Interviewer: The binder covers a surface of strands, loops and a short stretch of helix on bis(5'-nucleosyl)-tetraphosphatase [asymmetrical].

The target's sequence is: MITENASGAVVYRLNGSVPEYLLLQSATSDFWGFPKGHVEGTETDVETAVREIREETALNVTVDESFKATVNYDMANGHHKHVVLYTAQVPTGVTIERQQVEISHFGWFNYAAARERLTYDNLKDLLDQANNYLTGATPHES

The starting design, a 65-residue minibinder, is: QNLSAFNFSPDEMEAFEQALRRYLIRNGFIDAETGEFIFAKKGKTIESLFKAIEDFLEKALDFIL

Here is the predicted structure of the unmutated complex.
């Protein structure tokens, strides 16, 4: 059985105490998502996340290992996919240098705007988990 | 159970199909005005169409999963 391992992070900045989330838009599909990519060689998940974020955005981050969202699924090609997302805070004034071949656009979005921009429920769920972690909020009647 | 882990809702499937259609238009496989496939142009074959669809599926699913 072949396992494809991927890692990345929900990258955010703070506007006061309020998180704003980095989303990237695929040049191929136009869907928005989080920076992530496949584990290479003998990398750990953390090393992969940091490398992929740097490749896709030119950001140098330290991930918060206290948050870890994991997704596992079987792919149509018979491979198993294992995905790990952390969170990573960056200073509000950082400059994004997108990987132009793969990423057509990027943006910083508050929780509600980011959630709407993510088309797929699995990504909305990951954002919800990260937002709950970062705000300490238990949704009252969401 | 593989596909059930990624069962798209009708709206999600429609978004995926629309994204594929936009990709095929951008790559010259579909006429944007008529909505018809373009096979008369040099380099556009059924084999190249299936390859383009496969490339899209790989990249699009990898990006959103």
């Amino acid at each position: 059985m072949i396992t494809e391992n991927a890692s990345g992070a929900v990258v955010y900045r703070l506007n006061g105490s309020v998180p704003e989330y980095l989303l990237l838009q695929s040049a191929t599909s136009d869907f928005w998502g989080f920076p992530k990519g496949h584990v290479e060689g003998t990398e750990t998940d953390v090393e992969t996340a940091v490398r992929e974020i740097r490749e896709e955005t030119a950001l140098n981050v330290t991930v918060d290992e206290s948050f870890k969202a994991t997704v596992n699924y079987d792919m149509a090609n018979g491979h198993h996919k294992h995905v790990v997302l952390y969170t990573a805070q960056v200073p509000t004034g950082v400059t994004i240098e997108r990987q132009q071949v793969e990423i057509s656009h990027f943006g910083w979005f508050n929780y509600a705007a980011a959630r709407e921009r993510l088309t797929y429920d699995n990504l909305k769920d990951l954002l919800d988990q990260a937002n709950n972690y970062l705000t300490g909020a238990t949704p009252h009647e969401s | 159970q593989n596909l059930s882990a990624f069962n798209f809702s009708p709206d999600e499937m429609e978004a995926f199909e629309q994204a594929l259609r936009r990709y095929l238009i951008r790559n010259g496989f579909i006429d944007a005005e008529t909505g018809e496939f373009i096979f008369a142009k040099k380099g556009k074959t059924i084999e190249s169409l299936f390859k383009a669809i496969e490339d899209f599926l790989e990249k699009a699913l990898d990006f959103i999963l």

What does that surface offer?

Designer: The target presents the rings of Phe31, Tyr73 and Tyr120 among charged residues such as Asp30, Lys81 and Asp121. Every structure and effect on binding I describe is a computed prediction, not a measurement.

Interviewer: Tell me whether changing the binder's Asn7 to Gly loses or gains affinity.

Designer: It gains predicted affinity, and this mutant becomes the working design. Neither residue makes steady target contact from this loop. However, binder Phe6 now meets target Met75, and the backbone of binder Phe63 hydrogen-bonds to target Lys36. Glycine's flexibility may let the loop settle better.

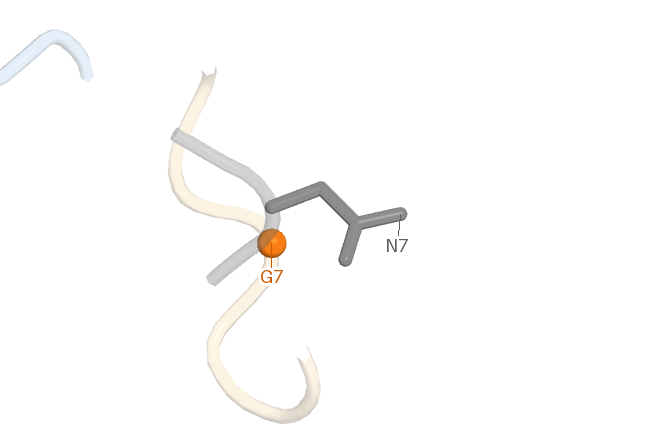
Asn7 to Gly, old in gray and new in orange, with no target residue near enough to appear in blue. These views use one predicted model apiece and draw its polar contacts as dashes; the text goes by what most predictions agree on, which may be fewer bonds.

Interviewer: Does the Glu12 to Lys mutant retain less affinity than the working design?

Designer: Yes, it is predicted to retain far less. Glu12, in the binder's first helix, sits near the like charge of target Asp121 but hydrogen-bonds to its backbone. Lysine trades that bond for a salt bridge, while binder Phe63 and Ile64 lose backbone hydrogen bonds. The original bond may matter more than pairing the charges.

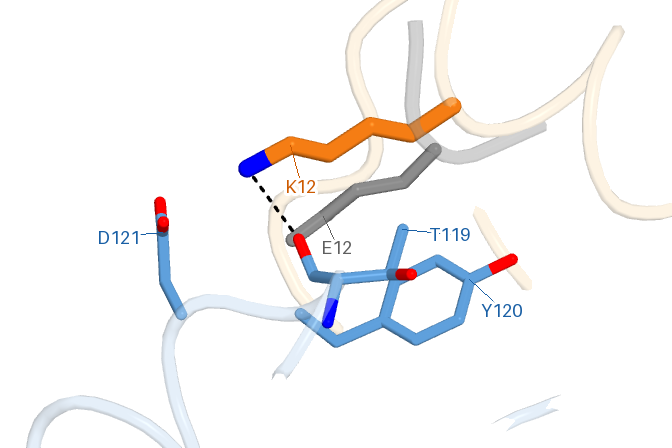
Glu12 to Lys, with target Thr119, Tyr120 and Asp121.

Interviewer: Rate Glu12 to Gln as positive, negative or null for affinity.

Designer: Negative, by the prediction. Glutamine removes the repulsion and hydrogen-bonds to target Asp121 and the Thr119 backbone. Like lysine, though, it loses the bond to the Asp121 backbone, which a carboxylate probably accepts better. Binder Phe63 also parts from target Gln25.

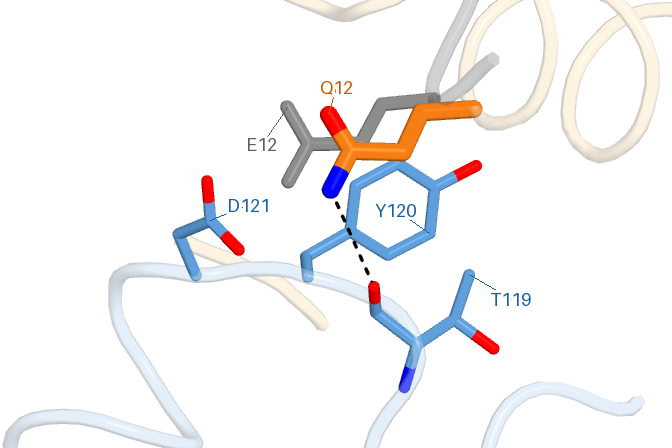
Glu12 to Gln, beside target Thr119, Tyr120 and Asp121.

Interviewer: Do Phe6 to Val and Phe63 to Ser together improve binding?

Designer: No, modelled binding is far worse. Phe63, in the binder's second helix, nestles among target residues including Leu24, Phe31 and Trp32. Serine offers only a hydrogen bond to target Ser29. Binder Val6 loses target Met75, and contacts from binder Phe16 and Phe56 also lapse. Either substitution could contribute.

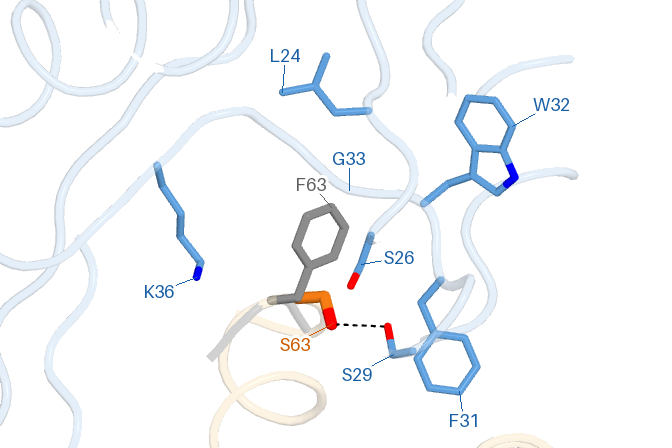
Phe63 to Ser, with target Leu24, Ser29, Phe31 and Trp32.

Interviewer: Is Gln1 to Asn a loss or a gain?

Designer: Neither, as computed, so Gln1 stays. The substitution shortens an amide side chain at the binder's tip, where neither version steadily touches the target.

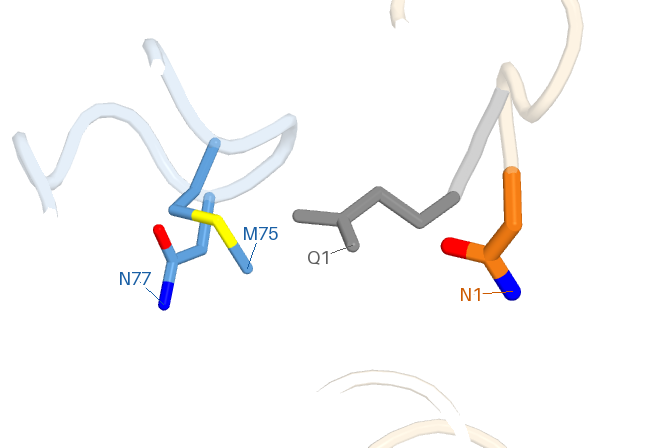
Gln1 to Asn, with target Met75 and Asn77.

Interviewer: Is less affinity left after Phe56 to Tyr with Leu65 to Ile?

Designer: Yes, much less is expected. In the binder's second helix, Tyr56 keeps target Ser29 but loses Thr28. The binder's terminal Ile65 still leans on target Tyr73, while its Phe63 loses the backbone bond to target Lys36. The added hydroxyl or the altered branching could disturb the fit.

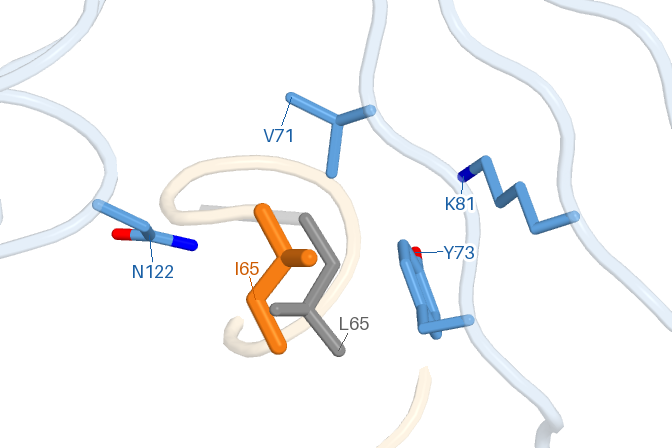
Leu65 to Ile, with target Val71, Tyr73, Lys81 and Asn122.

Interviewer: How would you rate Asp62 to Phe?

Designer: Strongly negative for predicted affinity. Asp62, in the binder's second helix, forms a salt bridge with target Lys81, despite lying near target Glu4. The new ring spreads over target residues including Ala6, Gly37 and His38, but the bridge goes, as does binder Phe63's bond to target Lys36. Extra packing apparently cannot replace them.

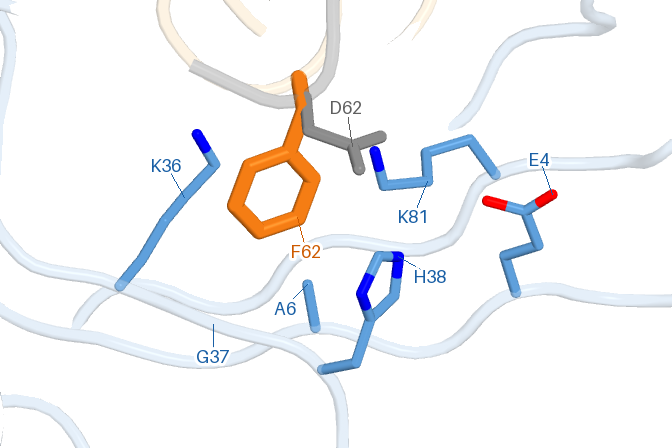
Asp62 to Phe, among target Glu4, Ala6, Lys36, His38 and Lys81.

Interviewer: Does Phe56 to Tyr with Phe63 to Met bind better?

Designer: No, it is predicted to bind far worse. Binder Tyr56 keeps target Thr28 and Ser29 this time. Methionine still reaches target Phe31 and Trp32 but loses Leu24, Gln25, Ile103 and the bond to Lys36, and binder Leu65 shifts. A flexible chain may fill the site less well than a ring, though Tyr56 could share the blame.

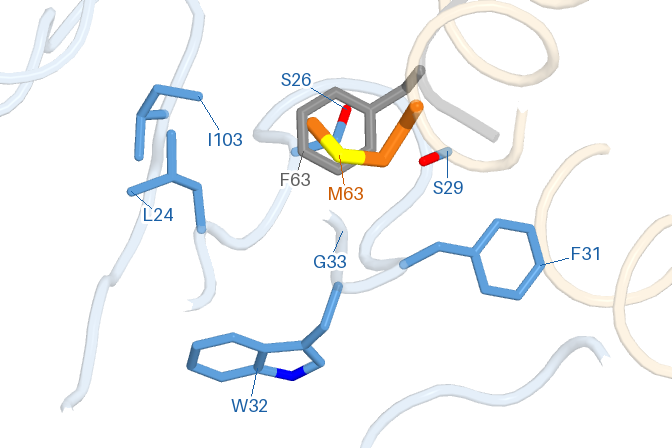
Phe63 to Met, with target Leu24, Phe31, Trp32 and Ile103.

Interviewer: Tell me whether Ile64 to Gln loses or gains affinity.

Designer: It loses heavily in the prediction. Ile64, ending the binder's second helix, lies against target Phe31 and Tyr120, and its backbone bonds to target Asn122. The mutant cannot be placed reliably, so its contacts are unknown. A polar amide probably suits those rings poorly.

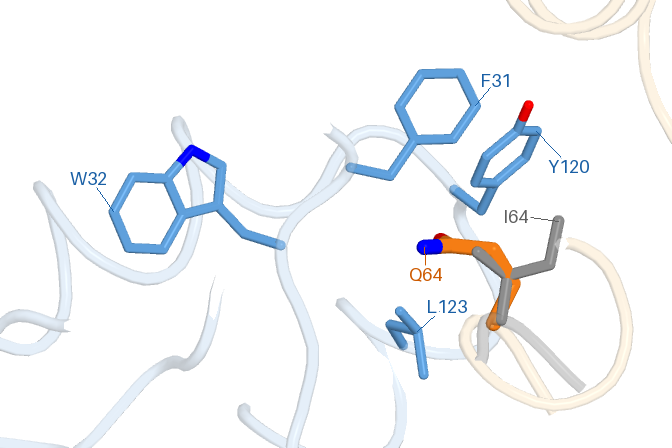
Ile64 to Gln, with target Phe31, Trp32, Tyr120 and Leu123.

Interviewer: Does Glu12 to Met with Phe16 to Tyr retain less affinity?

Designer: Yes, far less, as modelled. Phe16, in the binder's first helix, touches target Phe31, and both original residues hydrogen-bond through their backbones to target Tyr120. No dependable arrangement emerges for the mutant. Losing the carboxylate fits the earlier Glu12 results, but tyrosine's hydroxyl may also cost something.

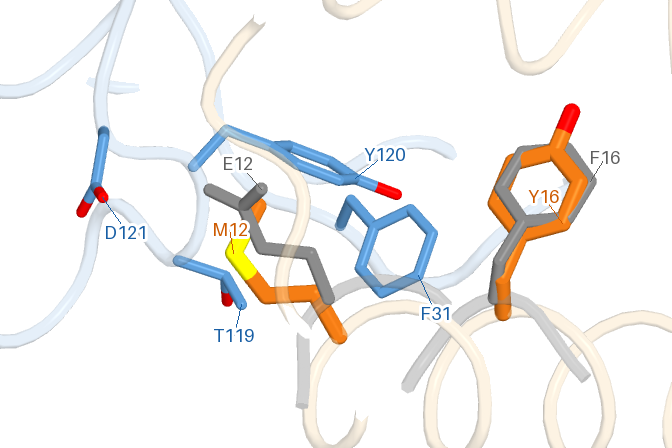
Glu12 to Met and Phe16 to Tyr, with target Phe31, Tyr120 and Asp121.

Interviewer: Rate Arg22 to Lys combined with Ile64 to Glu.

Designer: The prediction is strongly negative. Arg22, in the binder's first helix, forms a salt bridge with target Asp30. Lysine keeps the charge, but the complex is too uncertain to show whether the bridge survives. Glutamate against the target's aromatic patch is a plausible cause, echoing glutamine there, although it is not isolated.

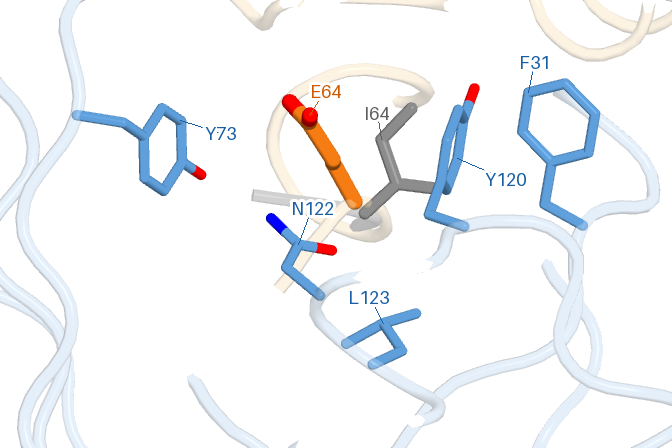
Ile64 to Glu, with target Phe31, Tyr120, Asn122 and Leu123.

Interviewer: Quick question: does Ala19 to Ser improve binding?

Designer: No, predicted binding stays about the same, and Ala19 remains. In the binder's first helix, serine is small enough to keep the contact with target Phe31 and adds a hydrogen bond to the target's Ser29 backbone. Binder Ile64 also reaches target Leu123. The cost of stripping water from the hydroxyl may offset those gains.

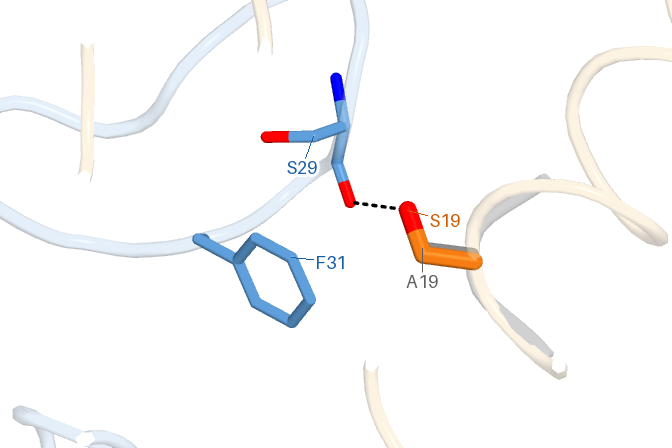
Ala19 to Ser, beside target Ser29 and Phe31.

Interviewer: Does Phe8 to Asn with Asp62 to Ser lose or gain?

Designer: It loses a great deal of computed affinity. The binder's Phe8 rests on target Tyr120 from a loop, whereas asparagine finds no lasting contact. Binder Ser62 keeps its backbone bond to target Lys36 but cannot form the Lys81 salt bridge. Elsewhere in the binder, Leu65 gains contacts while Phe6, Phe16 and Phe63 lose some. Both substitutions may matter.

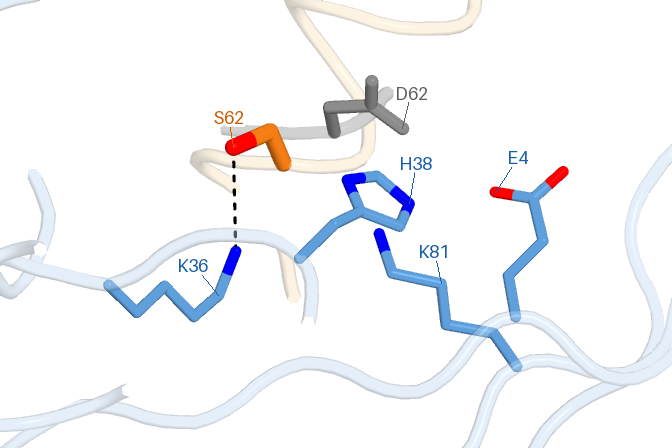
Asp62 to Ser, with target Glu4, Lys36, His38 and Lys81.

Interviewer: Does Phe6 to Tyr with Phe39 to Pro retain less affinity?

Designer: No, it is predicted to hold more, and both substitutions join the working design. Binder Tyr6 keeps its ring on target Met75 and adds a hydrogen bond to the target's Ala76 backbone. Binder Ile64 gains target Leu123. Binder position 39 makes no steady target contact either way, but proline may stiffen its loop, so neither substitution gets sole credit.

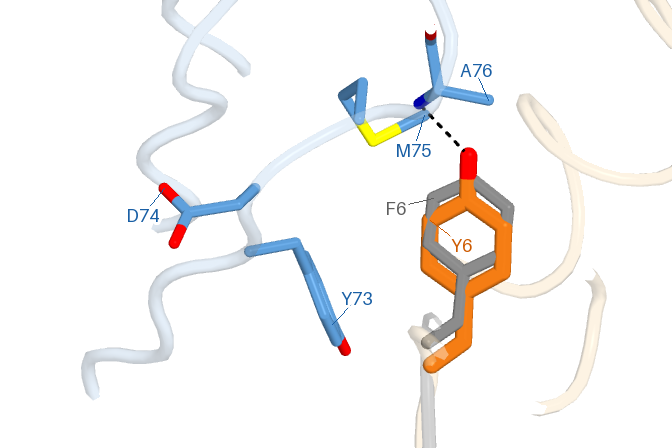
Phe6 to Tyr, with target Tyr73, Asp74, Met75 and Ala76.

Interviewer: Positive, negative or null for Arg22 to Glu with Asp62 to Tyr?

Designer: Sharply negative, as computed. Binder Glu22 faces target Asp30 with a like charge in place of a salt bridge. Binder Tyr62 reaches target Gly37 and His38, bonding to the latter's backbone, but gives up the Lys81 bridge. The binder's Phe63, Ile64 and Leu65 also shed contacts. Broken charge pairing is a likely explanation.

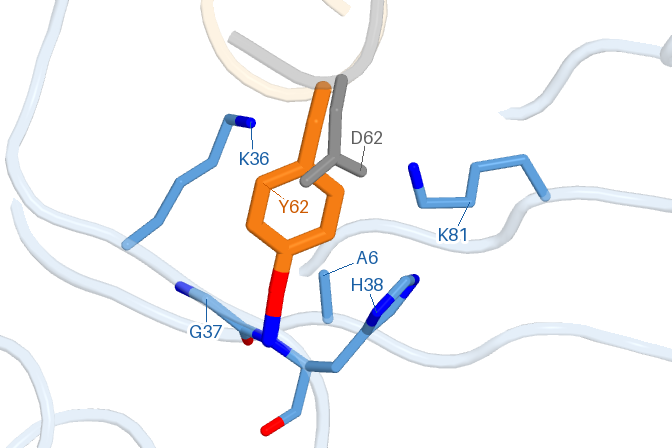
Asp62 to Tyr, with target Lys36, Gly37, His38 and Lys81.

Interviewer: Do Pro10 to Ser and Asp55 to Glu make it bind better?

Designer: No, expected binding is about the same, and neither is kept. They sit in the binder's first and second helices, respectively, without steady target contact before or after.

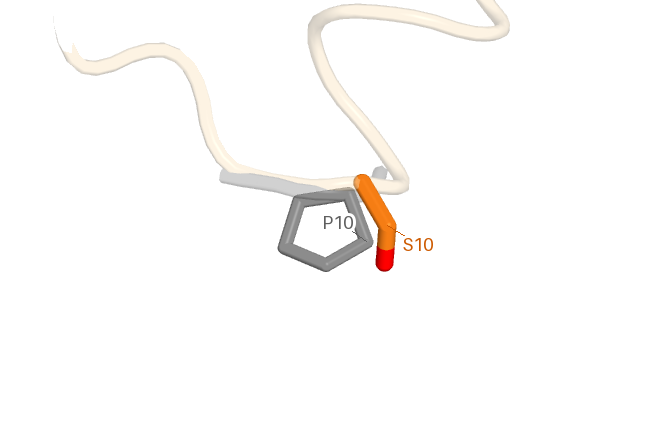
Pro10 to Ser, with no target residue close enough to draw.

Interviewer: Tell me whether Phe63 to Leu loses or gains affinity.

Designer: It loses predicted affinity by a wide margin. Leucine keeps target Phe31 and Gly33 but lets go of Leu24, Ser26, Trp32 and the bond to Lys36. Binder Leu65 slips off target Met75, and new contacts from binder Tyr6 and Ala15 do not compensate. This lone substitution suggests that the site needs a broad ring as well as hydrophobicity.

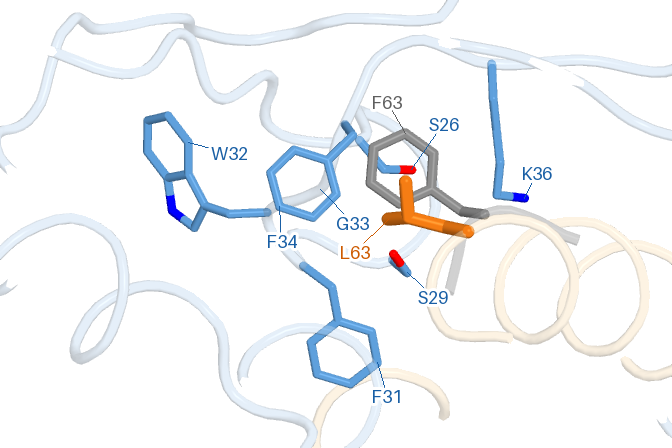
Phe63 to Leu, with target Ser26, Phe31, Trp32, Gly33 and Lys36.

Interviewer: Which design is best overall?

Designer: The one carrying Asn7 to Gly, Phe6 to Tyr and Phe39 to Pro. It is predicted to bind far better than the start, with a confidently modelled interface.

Its sequence is: QNLSAYGFSPDEMEAFEQALRRYLIRNGFIDAETGEFIPAKKGKTIESLFKAIEDFLEKALDFIL

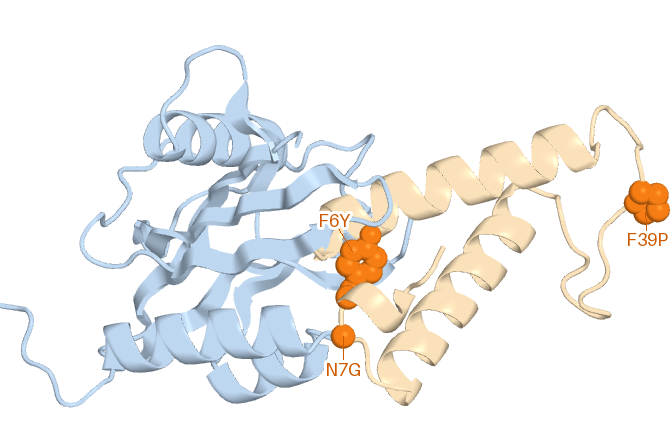
The final complex, with the target pale blue, the binder pale orange and side chains that differ from the start as orange spheres.

Interviewer: What does this target want from a binder?

Designer: The predictions favor a hydrophobic center, with the binder's Phe63 ring against the target strands bearing Leu24 and Trp32, and its nonpolar Ile64 against target Phe31 and Tyr120. Around it, they favor carboxylates at binder positions 12 and 62, facing the target's Asp121 backbone and Lys81, and a flexible glycine at binder position 7.

On evidence from paired substitutions only, they also favor binder Arg22 opposite target Asp30, phenylalanines at binder positions 8, 16 and 56, and binder Tyr6 together with Pro39.

They argue against replacing the ring at binder position 63, putting a polar side chain at 64, or trading the salt bridge at 62 for bulk. They also favor keeping the binder's Glu12 despite the like charge beside it.